Interviewer: A tryptophan on a strand of the target, a bacterial YbjN domain-containing protein, marks this binding site. The target sequence is: MGTTIESIEAIFEQANIKFETDQEGELVRTLWVRDGSPVTLMVFVLEEGGLVQLRAPILLRAEDDANKPLLFRAMLQMAYEIRLVQFEYDPGDGEVSTCIDIAVEDGELTSSQLLRCCSVLLDVSFLARDRLTKILETGKDPALESEDVDVEEAEQRQSQLDAMAELAKLIRRGGGGEA

The 72-residue minibinder starts as: MENYYDKLEDFFDKNIEEFKKLDPDDEDDVIDFLKKASKTEEGKELGLPLDSESDAENIASWILSLFKKRQK

This is the structural model for those sequences.
């Protein structure tokens, strides 16, 4: 039976989340704000309910070539450090967005599954836009600039970033690597 | 973080006469209005500085959707 737009609506209603449905696009979207910055969360029902895609569009637009290598490196680094969320870049207009694809197929998407993915996507999107905007504005990424710093300093700086980023809530990987 | 749809809808409804003056097919028209309105005393109730073009673009897409829903 796959996922339907109606089931997404019911989950959001039960969670007391206001939303707007575009039935022609098979899309439910919600609007979120943190610290004066808006993020749109879109939920697409695709492949007749076999695929559900969450997307936060237009986190920023990187239209100029300046700082793109550092920007893309940071996007890949963040995707490596977290679960579920991928970053996308549209070369046509510079759009940077985040996405989670959920393969449901003939199964069922539960409210816990959807709401966890929404929460993770939103938290990552809000934190990423701050870091990525700084990279575009300054040409520097504080996390990468610390690679000339010994490991102990890097871990202390990471503690600051964790307090700012709330990424600890999003990181589900086990212990560190074995080296 | 805050689900913000009701606040945006209230802002749209309070300013419906100004929004009716805009071209609903011209996203830039809406973006320009939002950037100006966010700096007025009335627009500061929205709580969104909209200094970023991306932020204004995101909000404009919601305004355009509200615009279509209110037209008959």
């Amino acid at each position: 039976m796959g996922t339907t737009i109606e089931s997404i609506e019911a989950i959001f209603e039960q969670a007391n989340i206001k939303f707007e449905t575009d039935q022609e696009g098979e899309l439910v979207r919600t609007l979120w704000v943190r610290d004066g910055s808006p993020v749109t969360l879109m939920v697409f029902v695709l492949e007749e309910g076999g695929l559900v895609q969450l997307r936060a569009p237009i986190l920023l637009r990187a239209e100029d070539d300046a700082n793109k290598p550092l920007l893309f490196r940071a996007m890949l680094q963040m995707a490596y450090e977290i679960r579920l969320v991928q970053f996308e870049y549209d070369p046509g207009d510079g759009e940077v967005s985040t996405c989670i694809d959920i393969a449901v197929e003939d199964g069922e998407l539960t409210s816990s599954q959807l709401l966890r993915c929404c929460s993770v996507l939103l938290d990552v999107s809000f934190l990423a836009r701050d870091r990525l905007t700084k990279i575009l504005e300054t040409g520097k990424d504080p996390a990468l600039e610390s690679e000339d710093v010994d490991v102990e300093e890097a871990e202390q700086r990471q503690s600051q970033l964790d307090a700012m980023a709330e990424l600890a809530k999003l990181i589900r990987r086990g212990g560190g690597g074995e080296a | 973080m805050e689900n913000y749809y009701d606040k945006l809808e209230d802002f749209f409804d309070k300013n419906i006469e100004e929004f009716k003056k805009l071209d609903p097919d011209d996203e830039d028209d809406v973006i320009d209005f939002l950037k100006k309105a966010s700096k007025t005393e009335e627009g500061k109730e929205l709580g969104l500085p909209l200094d970023s073009e991306s932020d204004a673009e995101n909000i404009a897409s919601w305004i355009l959707s509200l615009f279509k829903k209110r037209q008959k």

What surrounds that tryptophan?

Designer: All structures and binding effects here are computed, not measured. The tryptophan, W32, lies between target L31 and V33. The binder's N-terminal loop runs along that strand, while its fourth helix reaches target P38, T40 and I58. Each step makes swaps in the incumbent, the best binder so far.

Interviewer: What happens with M1->F, E2->T, D55->T and E57->I?

Designer: Predicted affinity is much lower, so the starting design stays. Binder F1 and T2 keep their predecessors' contacts, but T55 and I57 give up salt bridges to target R129 and R61. Losing both charge pairs may contribute, though no swap is isolated.

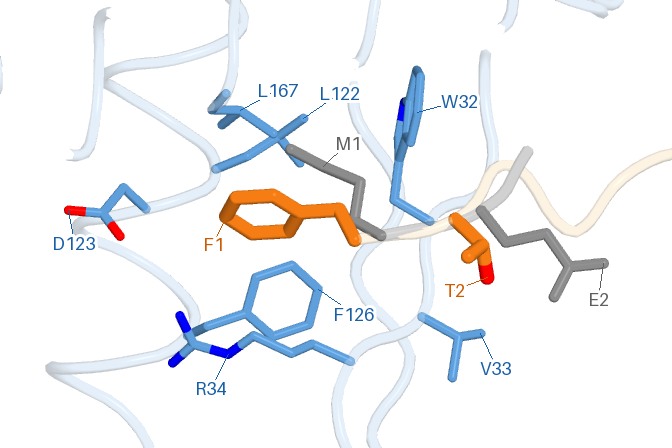
M1->F and E2->T near target W32, V33 and F126, with old side chains gray, new ones orange and target residues blue. In every panel, a dashed line is a polar contact in that particular model; only those that persist from model to model count as bonds in the text.

Interviewer: And P49->K, S54->A, S65->I and K72->Q?

Designer: The modelled interaction gets stronger, making this the incumbent. Binder K49 hydrogen-bonds to the backbone of target D35 and G36, plausibly helped by a backbone NH that proline lacks. Binder I65 trades a hydrogen bond to target E20 for packing against E20 and R29, while binder Y5 picks up a bond to E20. Binder A54 only grazes the target, and Q72 has no lasting contact.

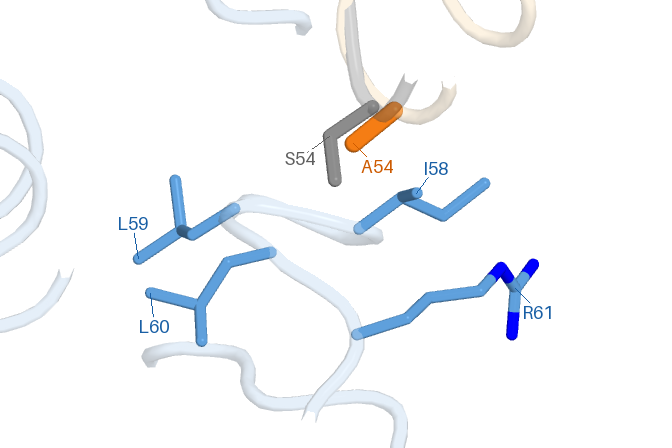
S54->A beside target I58, L59, L60 and R61.

Interviewer: What about M1->Q, E9->L, E57->N and N58->H?

Designer: That version is predicted to bind much worse. Binder M1 nestles against target W32, R34, L122 and F126, a largely greasy patch that polar glutamine abandons. Binder N57 loses target I58 and R61. Binder H58 still bonds to target T40, and position 9 stays out of contact, so the first two losses are likelier causes.

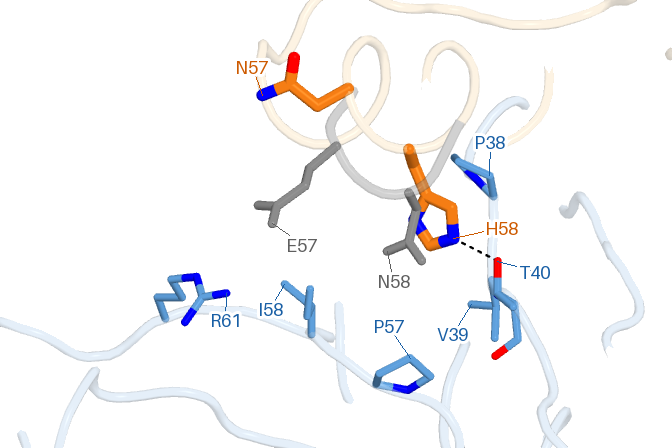
N58->H and E57->N near target P38, T40, I58 and R61.

Interviewer: How do Y4->I, D55->L, I59->V and W62->F fare?

Designer: Predicted affinity drops. Binder F62 lacks tryptophan's ring NH and loses the hydrogen bond to target T40. The shorter binder V59 no longer reaches target L31, and I4 lets go of target W32. Binder L55 packs against target R129 in place of the salt bridge. Thinner coverage of the strand may explain the result.

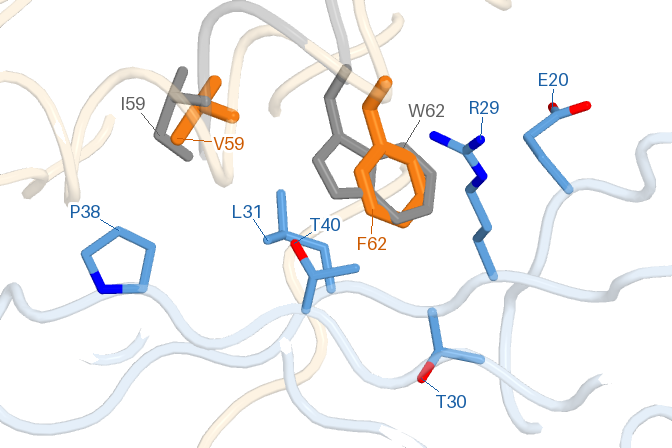
W62->F and I59->V near target E20, L31, P38 and T40.

Interviewer: Take E2->F, N3->V, Y5->E and L48->W.

Designer: The modelled interaction gets much weaker. The binder's N-terminus slips by one residue: V3 and E5 take over the backbone bonds to target V33 and L31, while F2 moves onto the greasy patch. Binder W48 loses target V33. The shifted pairing may fit less well.

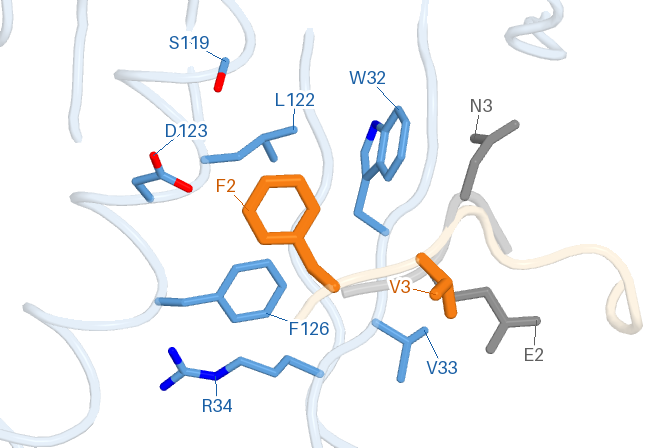
N3->V and E2->F near target W32, V33, L122 and F126.

Interviewer: What follows from N3->D, Y5->S, D6->L and E57->D?

Designer: Much lower predicted affinity. Binder D3 lacks asparagine's donor group and loses the bonds to the backbone of target K18 and L31. Binder S5 and L6 merely brush target K18, and binder E9 sits near the like-charged target E20. Binder D57 keeps its salt bridge, which points suspicion toward the N-terminal swaps.

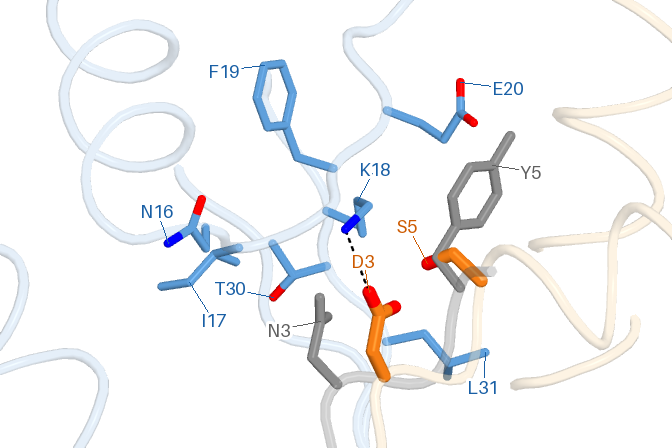
N3->D and Y5->S near target K18, E20 and L31.

Interviewer: And D55->L, S61->I, L64->I and F67->I?

Designer: This is predicted to bind better and becomes the incumbent. Binder L55 rests against target P38 and R129, whose long carbon stem can suit leucine. Binder N58 gains backbone bonds with target T40. Binder I61 makes only glancing contact, and I64 and I67 nothing steady. D55->L also appears in an earlier losing step, so its own share is uncertain.

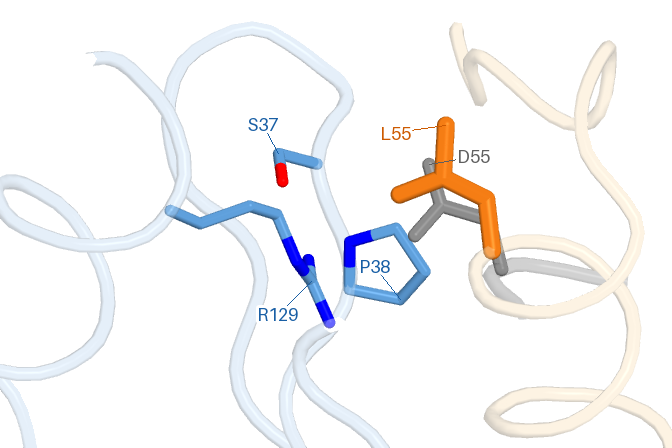
D55->L beside target S37, P38 and R129.

Interviewer: What do M1->I, E2->V, L8->R and L55->Y do?

Designer: They make the modelled interaction much weaker. Binder I1 and V2 preserve the old contacts, and Y55 adds target S37. Binder R8, however, nearly loses target L31. A charge replacing leucine beside that hydrophobic residue is a plausible cost.

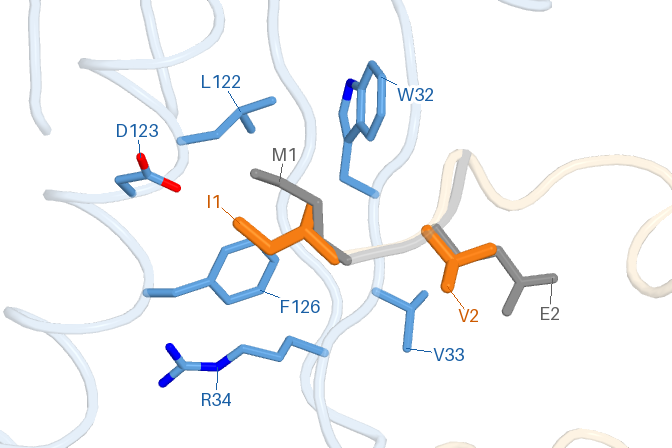
M1->I and E2->V near target W32, V33, R34 and F126.

Interviewer: How about S52->T and R70->Y?

Designer: Predicted affinity is essentially unchanged, and the incumbent stays. Neither position holds a steady target contact before or after.

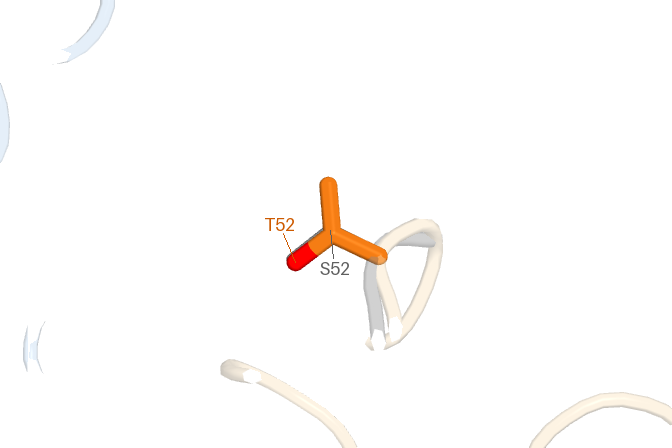
S52->T, with no target residue close enough to draw.

Interviewer: And Y5->R with D6->R?

Designer: The pair is predicted to bind far worse. Binder R5 gains a salt bridge to target E20 and a bond to the backbone of target F19, but R6 loses aspartate's salt bridge with target K18. Two added positive charges near that lysine may outweigh the gains.

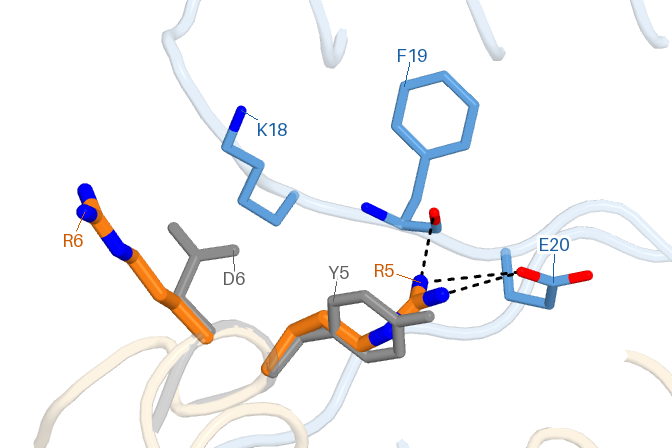
Y5->R and D6->R near target K18, F19 and E20.

Interviewer: What comes of N3->R, Y4->A, L48->M and I59->Y?

Designer: The modelled interaction holds about level, so nothing carries forward. Binder R3 turns to target N16, A4 loses target L31, and M48 loses target V33. Meanwhile binder Y59 covers target V33 and bonds to the backbone of G36, and binder Y5 gains target E20 and L31. These gains may offset the losses.

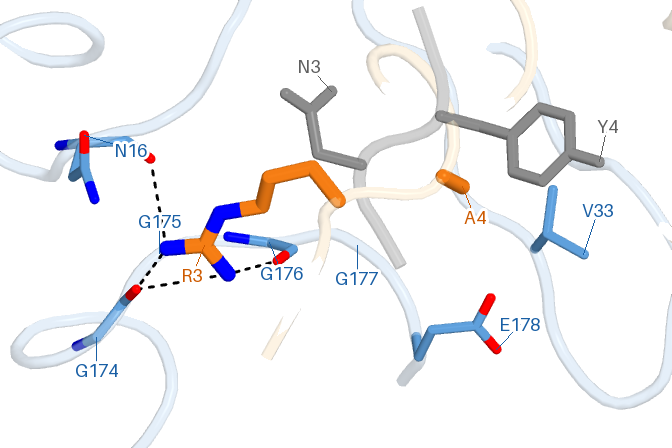
N3->R and Y4->A near target N16 and V33.

Interviewer: Suppose N3->R comes with E2->V.

Designer: Then predicted affinity is lower. Binder V2 loses the backbone bond to target V33, R3 gives up its bonds to target K18 and L31, and binder M1 leaves target R34, L122 and F126. Valine keeps that backbone bond in an earlier step, so arginine may be loosening the loop, here with little compensation.

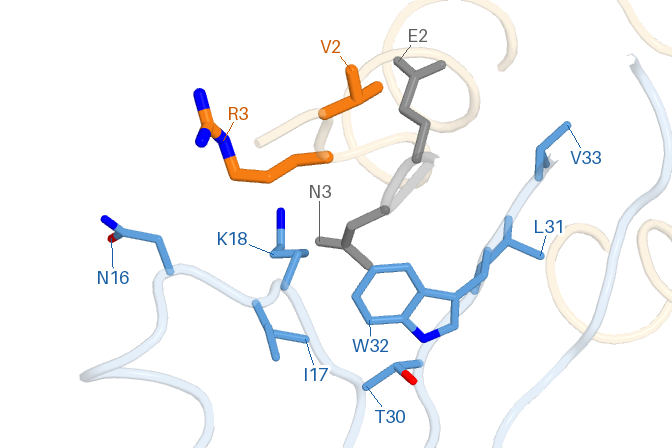
N3->R and E2->V near target N16, K18, L31 and V33.

Interviewer: What about A37->F and L66->F?

Designer: The modelled interaction gets stronger, giving a new incumbent. Neither phenylalanine, in the binder's second and fourth helices, steadily touches the target. Binder Y5 regains target E20 and binder L48 regains target G36, while other contacts lapse. Better internal packing is conceivable, but the contacts don't settle it.

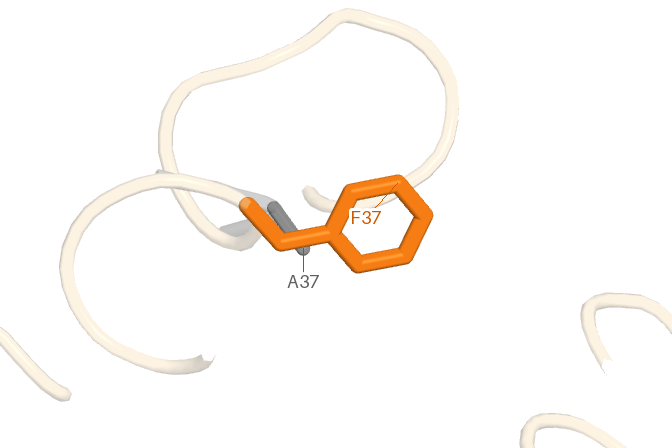
A37->F, with no target residue near enough to show.

Interviewer: And E2->D, Y5->S, D6->N and I65->L?

Designer: That design is predicted to bind worse. Small binder S5 loses target E20, and neutral N6 loses the salt bridge to target K18. Binder D2 and L65 keep the old contacts, so positions 5 and 6 seem likelier causes.

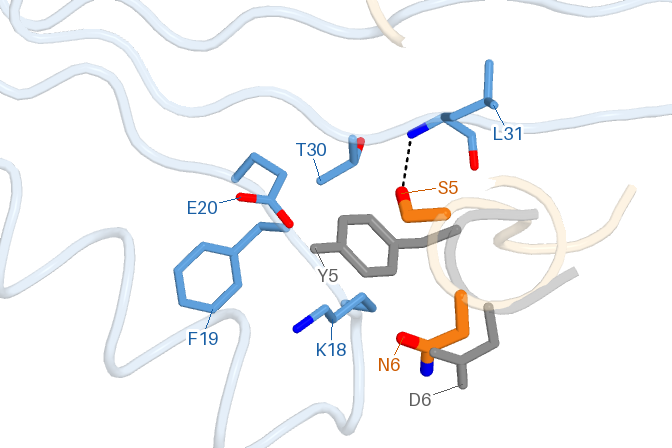
Y5->S and D6->N near target K18, F19 and E20.

Interviewer: What happens with L48->I and E53->W?

Designer: Predicted affinity stays about the same, and the incumbent remains. Binder I48 keeps target V33 and exchanges G36 for P38, a modest hydrophobic rearrangement. Binder W53 only skims target R61.

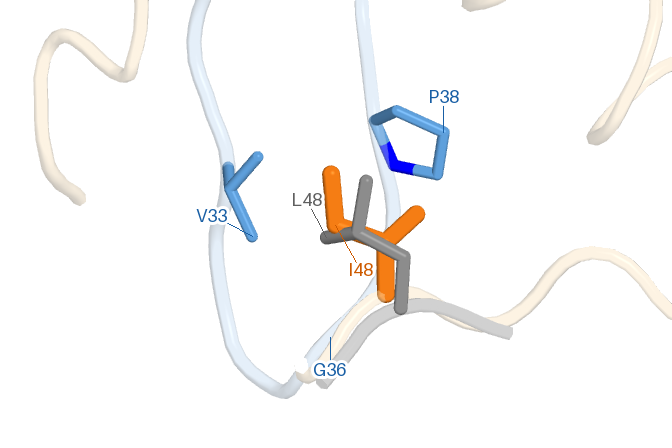
L48->I beside target V33, G36 and P38.

Interviewer: Which design comes out best?

Designer: The one carrying P49->K, S54->A, S65->I, K72->Q, D55->L, S61->I, L64->I, F67->I, A37->F and L66->F. It is predicted to bind far better than the start, with a confidently modelled interface: MENYYDKLEDFFDKNIEEFKKLDPDDEDDVIDFLKKFSKTEEGKELGLKLDSEALAENIAIWIIIFIKKRQQ

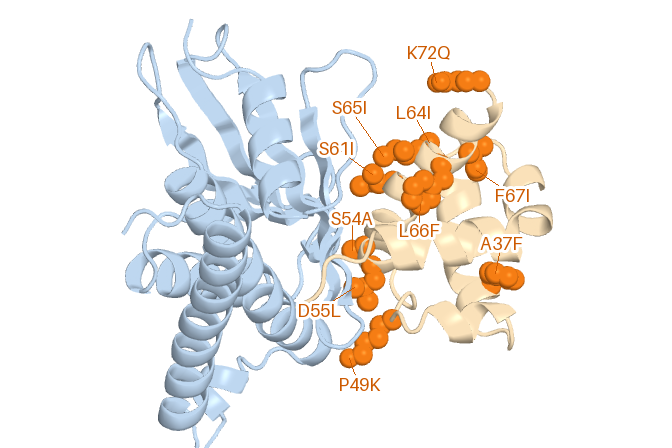
The final complex, target pale blue and binder pale orange, with side chains that differ from the start as orange spheres.

Interviewer: So what does this target want?

Designer: The predictions favor an N-terminal loop paired with target L31 and V33, with binder M1 against target W32, L122 and F126, and N3 donating to the backbone of target K18. They favor aromatic binder Y5 beside target E20, acidic D6 facing target K18, and binder K49 bonding to the backbone of target D35 and G36.

Along the fourth helix, they favor hydrophobic binder L55 and I59 over target P38, acidic E57 facing target R61, and N58 and W62 hydrogen-bonding to target T40. They disfavor polar side chains at binder position 1, positive charge at 6 or 8, shrinking 5 or 62, and shifting the strand pairing. Because the swaps come in groups, each preference remains an inference.